The target is a bacterial immunity protein 40 domain-containing protein, possibly a single domain of it: MKSLLSYLDFPLEDGKPLSEINPGSDDIALTIKDVLHVLNILNKNQVAILGGEIFSEKENGKLVYAYQFWGDGQEFHCLDWYCDKTDYETQEDYVKRSYDIAKDSIKIANDVAKRLGKRCYVAIYI

The starting binder is a nanobody: EVQLVESGGGVVQPGRSLRLSCAASGFTSIRRRTHWVRQAPGKGLEWIGNILFSGITNYNPSLKSLVTISRDDSTNTLYLQMNSLRAEDTAIYYCARRERTISIGFSIGSLDSWGKGTLVTVSS

Structure prediction before any mutation:
């Protein structure tokens, strides 16, 4: 399976490695601008988006899960999203739907972050 | 349809350990955020912890020293390791998920995809 980084052909704006909070991870939390660009590349390469998670940044610049920072615990436990393939869709339809769901989910997370005055980072999983 | 199936329950003596399993079937990935929840006889639901898509685990602070959640992506299976079991750990244990997209707010009652549960009885 190719890593997310193998699809990139442009310099990332200011991503944060998930190894900061999950040792051994090869994943990266992307800015909103970068993740939207990456989604377009993945879609053109027919790569489905299995899901994603929302992160934020403490005042000291450290990466933190959004649900741990944006509220009183449990109210933000549902900031991640997923998109499983169904029995009845083609791979092409699945990729399209996974892109649409990811884009919508990222918009919701960004809107929440803006209301709270917080930075928003997104990890996507392929 | 996606189905979560718990197993590994049974009768166990106090002080012993037990590992429960949660298998995901269908097209769903065990990598999705999944929660362990338990319900003791005559009690409400108690959140044990979860595992995130990234693999990071979070625990109910009152249970953190007694439980460990882990995942095996190759077998599409989630585990709950429980140590030093006591009579108050007698409960039906569930794995559960939320189906919704990102939203503000979460309660244990909003989990909407549940297994049938597995009974753990801790008795001498």
């Amino acid at each position: 399976m190719k890593s997310l980084l193998s699809y990139l052909d442009f310099p990332l704006e200011d991503g944060k490695p998930l190894s900061e909070i999950n040792p051994g991870s090869d994943d990266i939390a992307l800015t909103i601008k970068d993740v939207l660009h990456v989604l377009n590349i993945l879609n053109k390469n027919q790569v489905a988006i299995l899901g994603g998670e929302i992160f934020s940044e403490k005042e000291n610049g450290k990466l933190v899960y959004a649900y741990q920072f944006w509220g009183d615990g449990q109210e933000f436990h549902c900031l991640d999203w997923y998109c499983d393939k169904t029995d009845y869709e083609t791979q092409e339809d699945y990729v399209k739907r996974s892109y649409d769901i990811a884009k919508d989910s990222i918009k919701i997370a960004n809107d929440v972050a803006k209301r709270l005055g917080k930075r928003c980072y997104v990890a996507i999983y392929i | 349809e996606v189905q979560l199936v718990e197993s590994g329950g049974g009768v166990v003596q106090p002080g012993r350990s037990l590992r429960l399993s949660c298998a995901a079937s269908g097209f769903t990935s065990i990598r999705r955020r999944t929660h362990w929840v338990r319900q003791a006889p005559g009690k409400g639901l108690e959140w044990i912890g979860n595992i995130l898509f990234s693999g990071i685990t979070n625990y109910n602070p009152s249970l953190k020293s007694l439980v460990t959640i882990s995942r095996d992506d190759s077998t599409n299976t989630l585990y709950l390791q429980m140590n030093s079991l006591r009579a108050e750990d007698t409960a039906i244990y569930y794995c559960a998920r939320r189906e919704r997209t990102i939203s503000i707010g979460f309660s244990i009652g909003s989990l909407d995809s549940w297994g049938k549960g597995t009974l753990v009885t801790v008795s001498s």

The site combines strands, loops and a helix. The binder's CDR1 and CDR3 meet the target strand running from Asp80 to Cys83 and its flanking loops, and CDR3 extends to the helix bearing target Ser105 and Ile108. CDR2 covers a patch of target residues including Asn22, Glu53, Tyr65 and Tyr125. Numbering is sequential along each chain and follows no antibody scheme. All structures and binding outcomes here come from computation, not experiment.

## Step 1: R33E/R100K

Binder Arg33 lies against target Asp80 and forms a salt bridge with it, while binder Arg100 has no consistent partner. With both replaced, predicted affinity is essentially unchanged, and the starting sequence remains the working design.

Glu33 puts a negative charge beside target Asp80, and Lys100 grazes target Tyr82. Tolerance of this charge reversal suggests that the original salt bridge contributes little, although the two substitutions could offset each other.

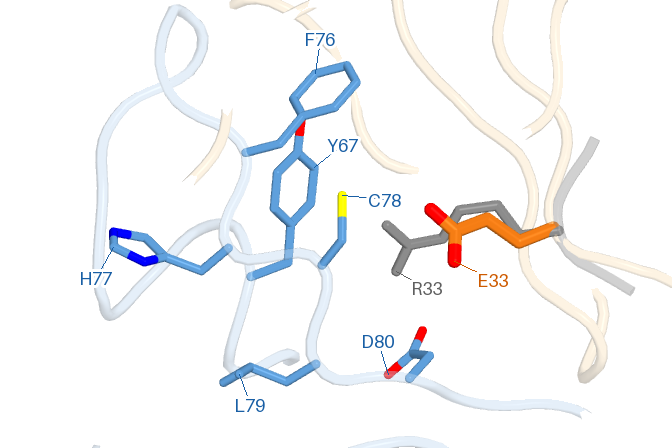
R33E near target Cys78, Leu79 and Asp80, with the old side chain gray, the new one orange and target residues blue. Throughout, dashed lines are the polar contacts of just the one model drawn; a bond that most other predictions lack is treated as absent in the text.

## Step 2: T101E/G105Y

In CDR3, Thr101 only brushes target Asp80, and Gly105 sits at the edge of target Glu75 and Phe76. Predicted affinity increases greatly, and the variant becomes the working design.

Glu101 pairs its backbone with that of target Tyr82, rests against target Tyr82 and Ile101, and forms a salt bridge with target Arg97. Binder Ser103 switches its backbone pairing from target Cys78 to Asp80, which also gains a salt bridge from binder Arg98. Tyr105 makes only glancing contacts. Better pairing along the target strand is a plausible cause, but neither substitution is tested alone.

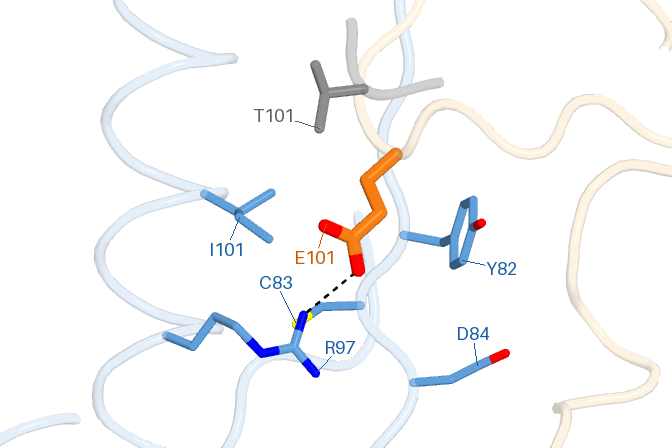
T101E beside target Tyr82, Arg97 and Ile101, with the old binder superposed on the new pose.

## Step 3: F27N/F53I

Binder Phe27 lightly touches target Asp84. Binder Phe53 packs against target Leu50 and Tyr125 and makes a backbone hydrogen bond to target Glu53. The variant ranks lower and is set aside.

Asn27 hydrogen-bonds to target Asp87. Ile53 keeps the backbone bond and the Tyr125 contact but meets target Gly51 instead of Leu50. A branched side chain may fill this surface less well than a ring, though position 27 could share the blame.

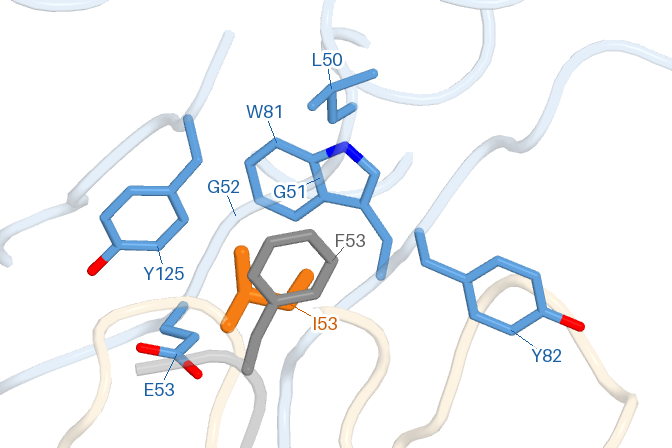
F53I among target Leu50, Gly51, Glu53 and Tyr125.

## Step 4: S103R/Y105T

Binder Ser103 lies against target Cys78, hydrogen-bonds to its backbone and pairs main chains with target Asp80. Binder Tyr105 skims the target loop from Phe76 to Cys78. The substitutions are predicted to destabilize the complex severely and are not kept.

The variant cannot be placed reliably, so its contacts are unknown. Arginine may be too large for a spot where the two backbones approach closely.

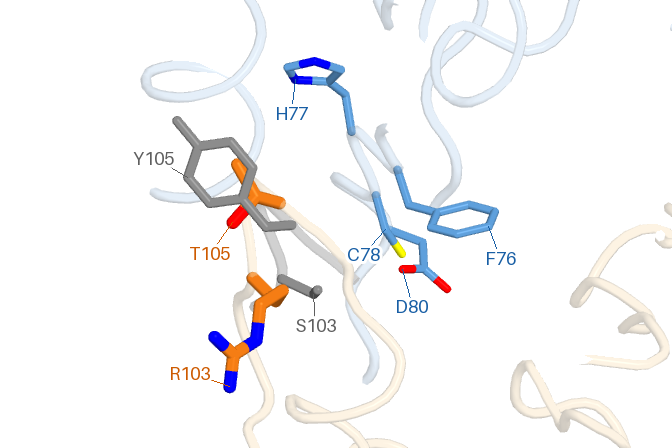
S103R/Y105T with target Phe76, His77, Cys78 and Asp80.

## Step 5: E101G/S103G

This pair removes the side chains of binder Glu101, which engages target Tyr82, Arg97 and Ile101, and binder Ser103, which sits on target Cys78. Predicted affinity decreases sharply, and the working design stands.

No dependable binding geometry emerges. Loss of the glutamate's salt bridge and packing could be responsible, as could the flexibility of two added glycines in one loop.

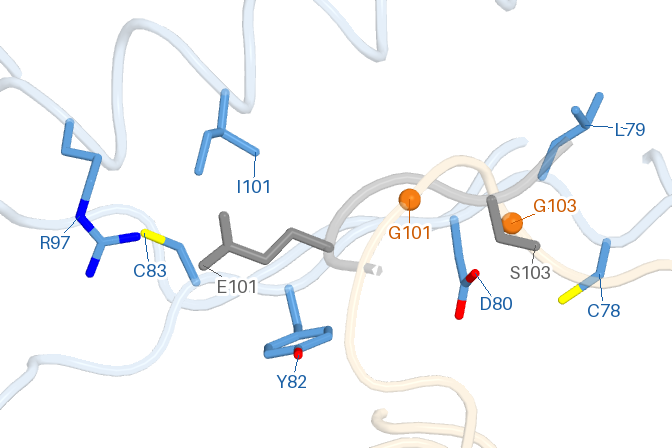
E101G/S103G superposed on the earlier pose, near target Cys78, Asp80, Tyr82 and Arg97.

## Step 6: S103H

Binder Ser103, the partner of target Cys78 and Asp80, now changes alone. The variant ranks far lower and is discarded.

Its position on the target is again uncertain, but this time a single substitution accounts for the loss. Together with step 4, the result suggests that position 103 has little room for bulk.

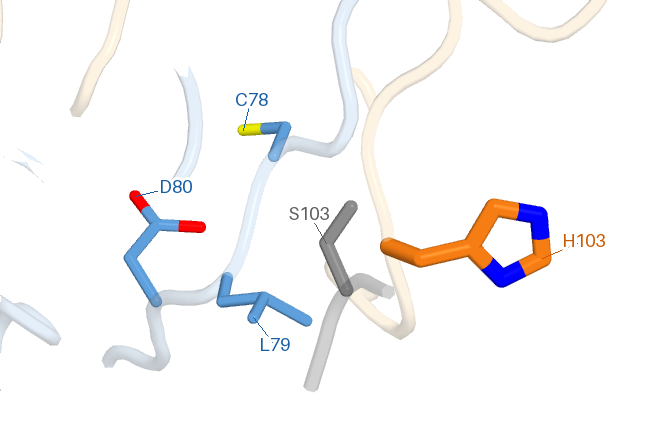
S103H superposed on the earlier pose, beside target Cys78, Leu79 and Asp80.

## Step 7: I56V

In CDR2, Ile56 rests on target Ile21, Asn22 and Tyr65. Shortening it by one carbon leaves the ranking about level, and the working design keeps isoleucine.

Val56 still reaches target Asn22 and Tyr65, so the missing contact with Ile21 appears to be worth little.

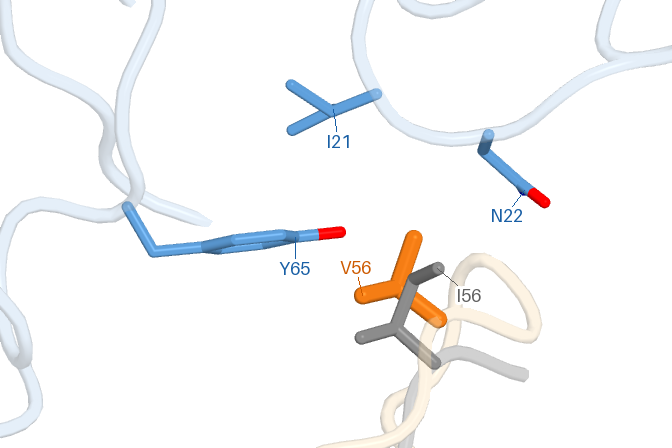
I56V next to target Ile21, Asn22 and Tyr65.

## Step 8: L52R/Y105G

Binder Leu52 packs against target Tyr65 and Tyr67, while binder Tyr105 grazes target Phe76, His77 and Cys78. Predicted affinity decreases, and neither substitution is retained.

Arg52 forms salt bridges with target Glu53 and Asp80, and Gly105 keeps the same faint contacts. However, binder Arg98 loses its own bridge to Asp80, and binder Phe53 its backbone bond to Glu53. The new ion pairs may simply displace existing interactions while giving up packing on Tyr65. A cost from removing Tyr105 is also possible.

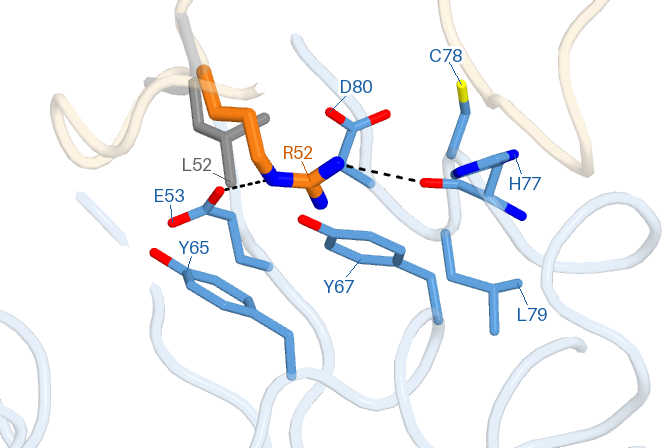
L52R among target Glu53, Tyr65, Tyr67 and Asp80.

## Step 9: R33Q

Binder Arg33 lies against target Cys78 and Asp80, sharing the latter as a salt-bridge partner with binder Arg98. Glutamine is predicted to stabilize the complex and enters the working design.

Gln33 hydrogen-bonds to target Asp80. CDR2 contacts rearrange: Leu52, Ser54 and Ile56 gain packing on target Glu53, Tyr125 and Phe55, respectively, while Ser54 and Ile56 give up contacts with target Tyr65. Binder Thr28 also loses its bond to target Asp84. With Arg98 already answering the charge of Asp80, a smaller neutral donor may fit better than another arginine.

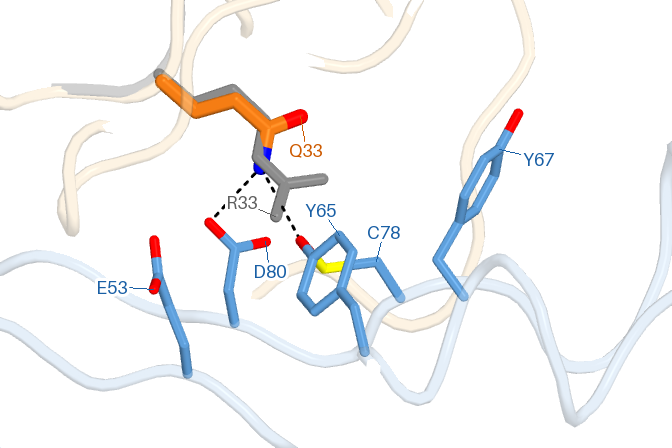
R33Q near target Glu53, Tyr65, Cys78 and Asp80.

## Step 10: S54E

Binder Ser54 makes backbone hydrogen bonds to target Asn22 and Glu53, offers its hydroxyl to Glu53 and touches target Tyr125. The glutamate variant ranks lower, so serine stays.

Glu54 reaches target Leu18 and bonds to target Ser25, but it gives up the serine's hydrogen bonds and lies close to target Asp27. The lost network and charge repulsion probably outweigh the additions.

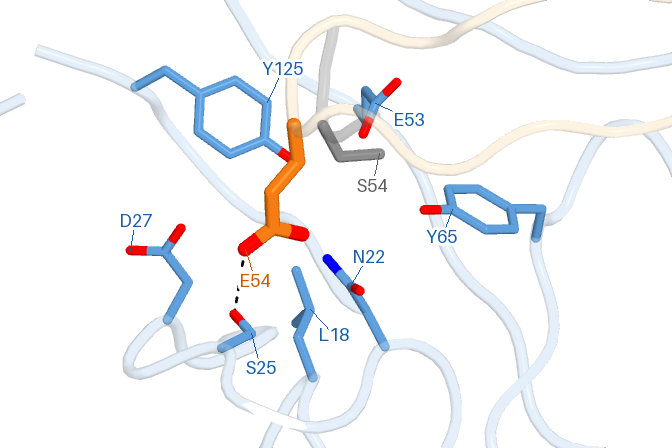
S54E among target Leu18, Ser25, Asp27, Glu53 and Tyr125.

## Step 11: R98H

Binder Arg98 holds target Asp80 through a salt bridge and a hydrogen bond to its backbone. With histidine, predicted affinity decreases, and the working design is unchanged.

His98 makes only marginal contact with target Cys78 and Tyr82. Shorter and mostly uncharged, it seems unable to take over the arginine's role.

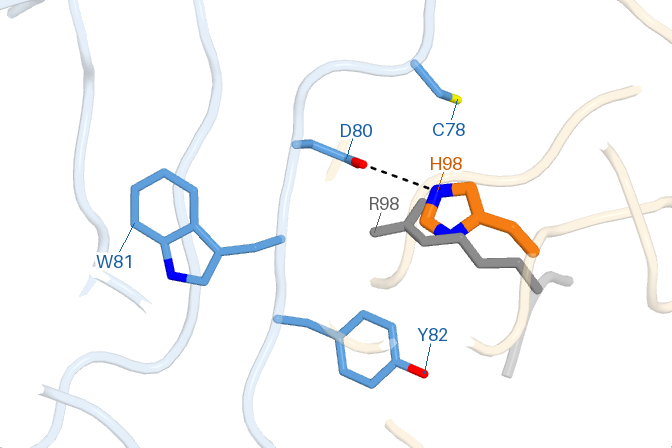
R98H beside target Cys78, Asp80, Trp81 and Tyr82.

## Step 12: R31N/S54M

Binder Arg31 brushes target Leu50, Tyr125 and Ile126, and binder Ser54 bonds to target Asn22 and Glu53. This combination ranks far lower and is dropped.

Asn31 has no lasting contact. Met54 lies against target Asp27 and Tyr125 without the serine's hydrogen bonds. As in step 10, a long side chain seems ill suited to this polar niche, although removing Arg31 may add to the loss.

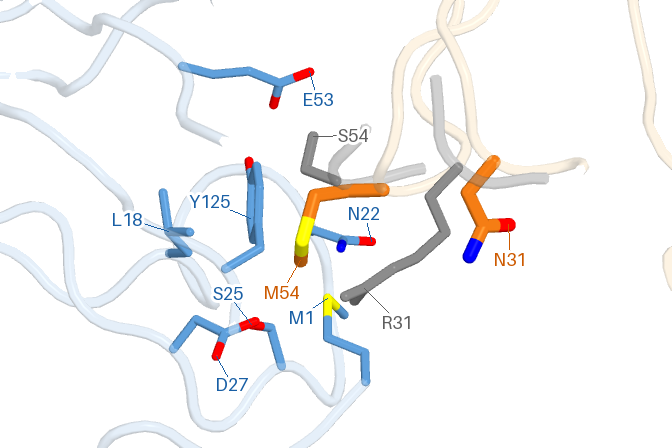
R31N/S54M with target Asn22, Asp27, Glu53 and Tyr125.

## Step 13: R100K/S103G

Binder Arg100 just reaches target Tyr82, and binder Ser103 now contributes only its backbone pairing with target Asp80. Predicted affinity increases, and both substitutions join the working design.

Lys100 and Gly103 reproduce those contacts, while binder Arg98 loses its bond to the Asp80 backbone, so the contacts do not explain the gain. Glycine is evidently acceptable at 103 here, which suggests that the loss in step 5 involved removing Glu101.

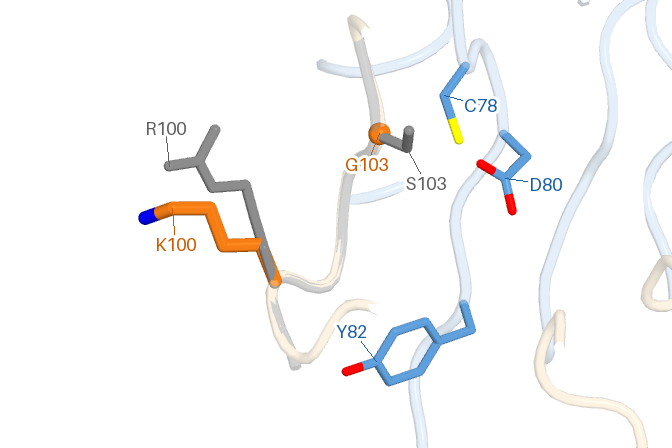
R100K/S103G near target Cys78, Asp80 and Tyr82.

## Step 14: K100T/E101G

Binder Lys100 grazes target Tyr82, whereas binder Glu101 pairs with its backbone, packs against it and target Ile101, and bridges to target Arg97. The change is predicted to destabilize the complex greatly and is rejected.

Thr100 gains a backbone hydrogen bond to target Tyr82, but Gly101 retains only faint contacts. The binder shifts, and CDR2 loses packing on target Asn22, Leu50 and Tyr125. Steps 2, 5 and 14 all point to Glu101 as an anchor, though none isolates it.

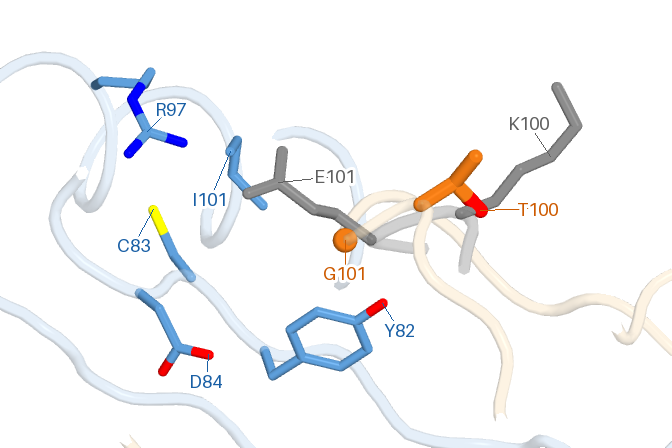
K100T/E101G beside target Tyr82, Arg97 and Ile101.

## Step 15: I102R

Binder Ile102 sits against Ile101 and Ser105 of the target helix. Arginine ranks lower and is not adopted.

Arg102 keeps both contacts and adds a salt bridge to target Asp104, but binder Ile104 loses its packing on target Ile108. The ion pair may not repay that loss and the cost of partly burying a charge.

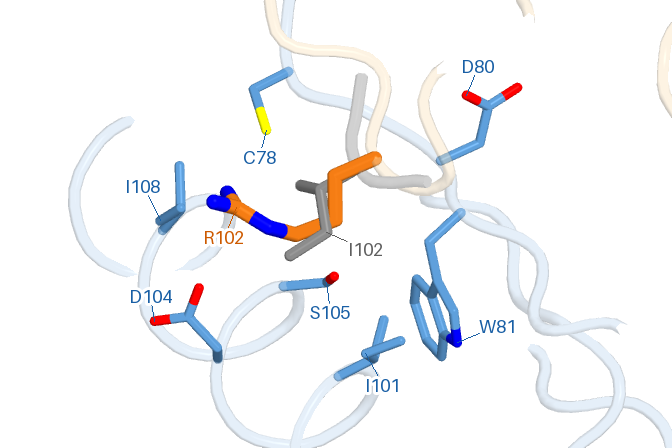
I102R facing target Ile101, Asp104, Ser105 and Ile108.

## Step 16: L52I/I102L

Binder Leu52 contacts target Glu53 and Tyr65, and binder Ile102 contacts target Ile101 and Ser105. When each is exchanged for its isomer, predicted affinity decreases, and the working design is retained.

Both new residues keep the same partners. Elsewhere some packing is gained, while binder Ser54 loses target Tyr125. The contacts give no clear explanation, though side-chain branching may matter at either position.

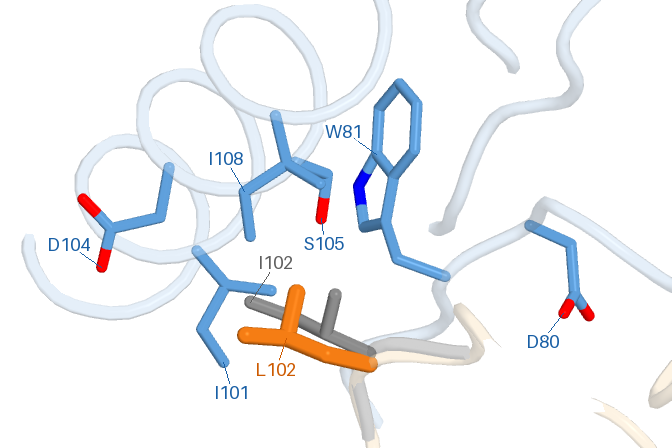
I102L facing target Ile101, Ser105 and Ile108.

## The resulting design

The best design overall comes from step 13 and carries R33Q/R100K/T101E/S103G/G105Y. It ranks far higher than the start, and its interface is predicted with moderate confidence.

Its sequence is: EVQLVESGGGVVQPGRSLRLSCAASGFTSIRRQTHWVRQAPGKGLEWIGNILFSGITNYNPSLKSLVTISRDDSTNTLYLQMNSLRAEDTAIYYCARREKEIGIYFSIGSLDSWGKGTLVTVSS

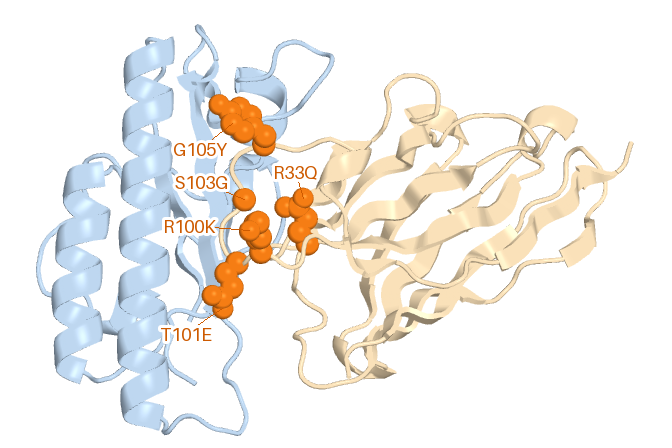
The whole final complex, with the target pale blue, the binder pale orange and side chains that differ from the start as orange spheres.

The predictions favor a CDR3 that pairs its backbone with target Phe76, Cys78, Asp80 and Tyr82. Within that binder loop, they favor arginine at 98 for target Asp80, glutamate at 101 for target Arg97, isoleucine at 102 against the helix, and glycine or serine at 103. In CDR1, neutral glutamine at 33 is preferred to arginine. In CDR2, the preferred set is leucine at 52, an aromatic ring at 53 and a small hydrogen-bonding serine at 54, with either isoleucine or valine at 56.

The predictions disfavor bulk at binder position 103, long side chains at 54 and changes that remove Glu101. They also caution against adding arginine at 52 or 102 merely to meet a target carboxylate, since those variants gain salt bridges but lose established contacts and rank lower.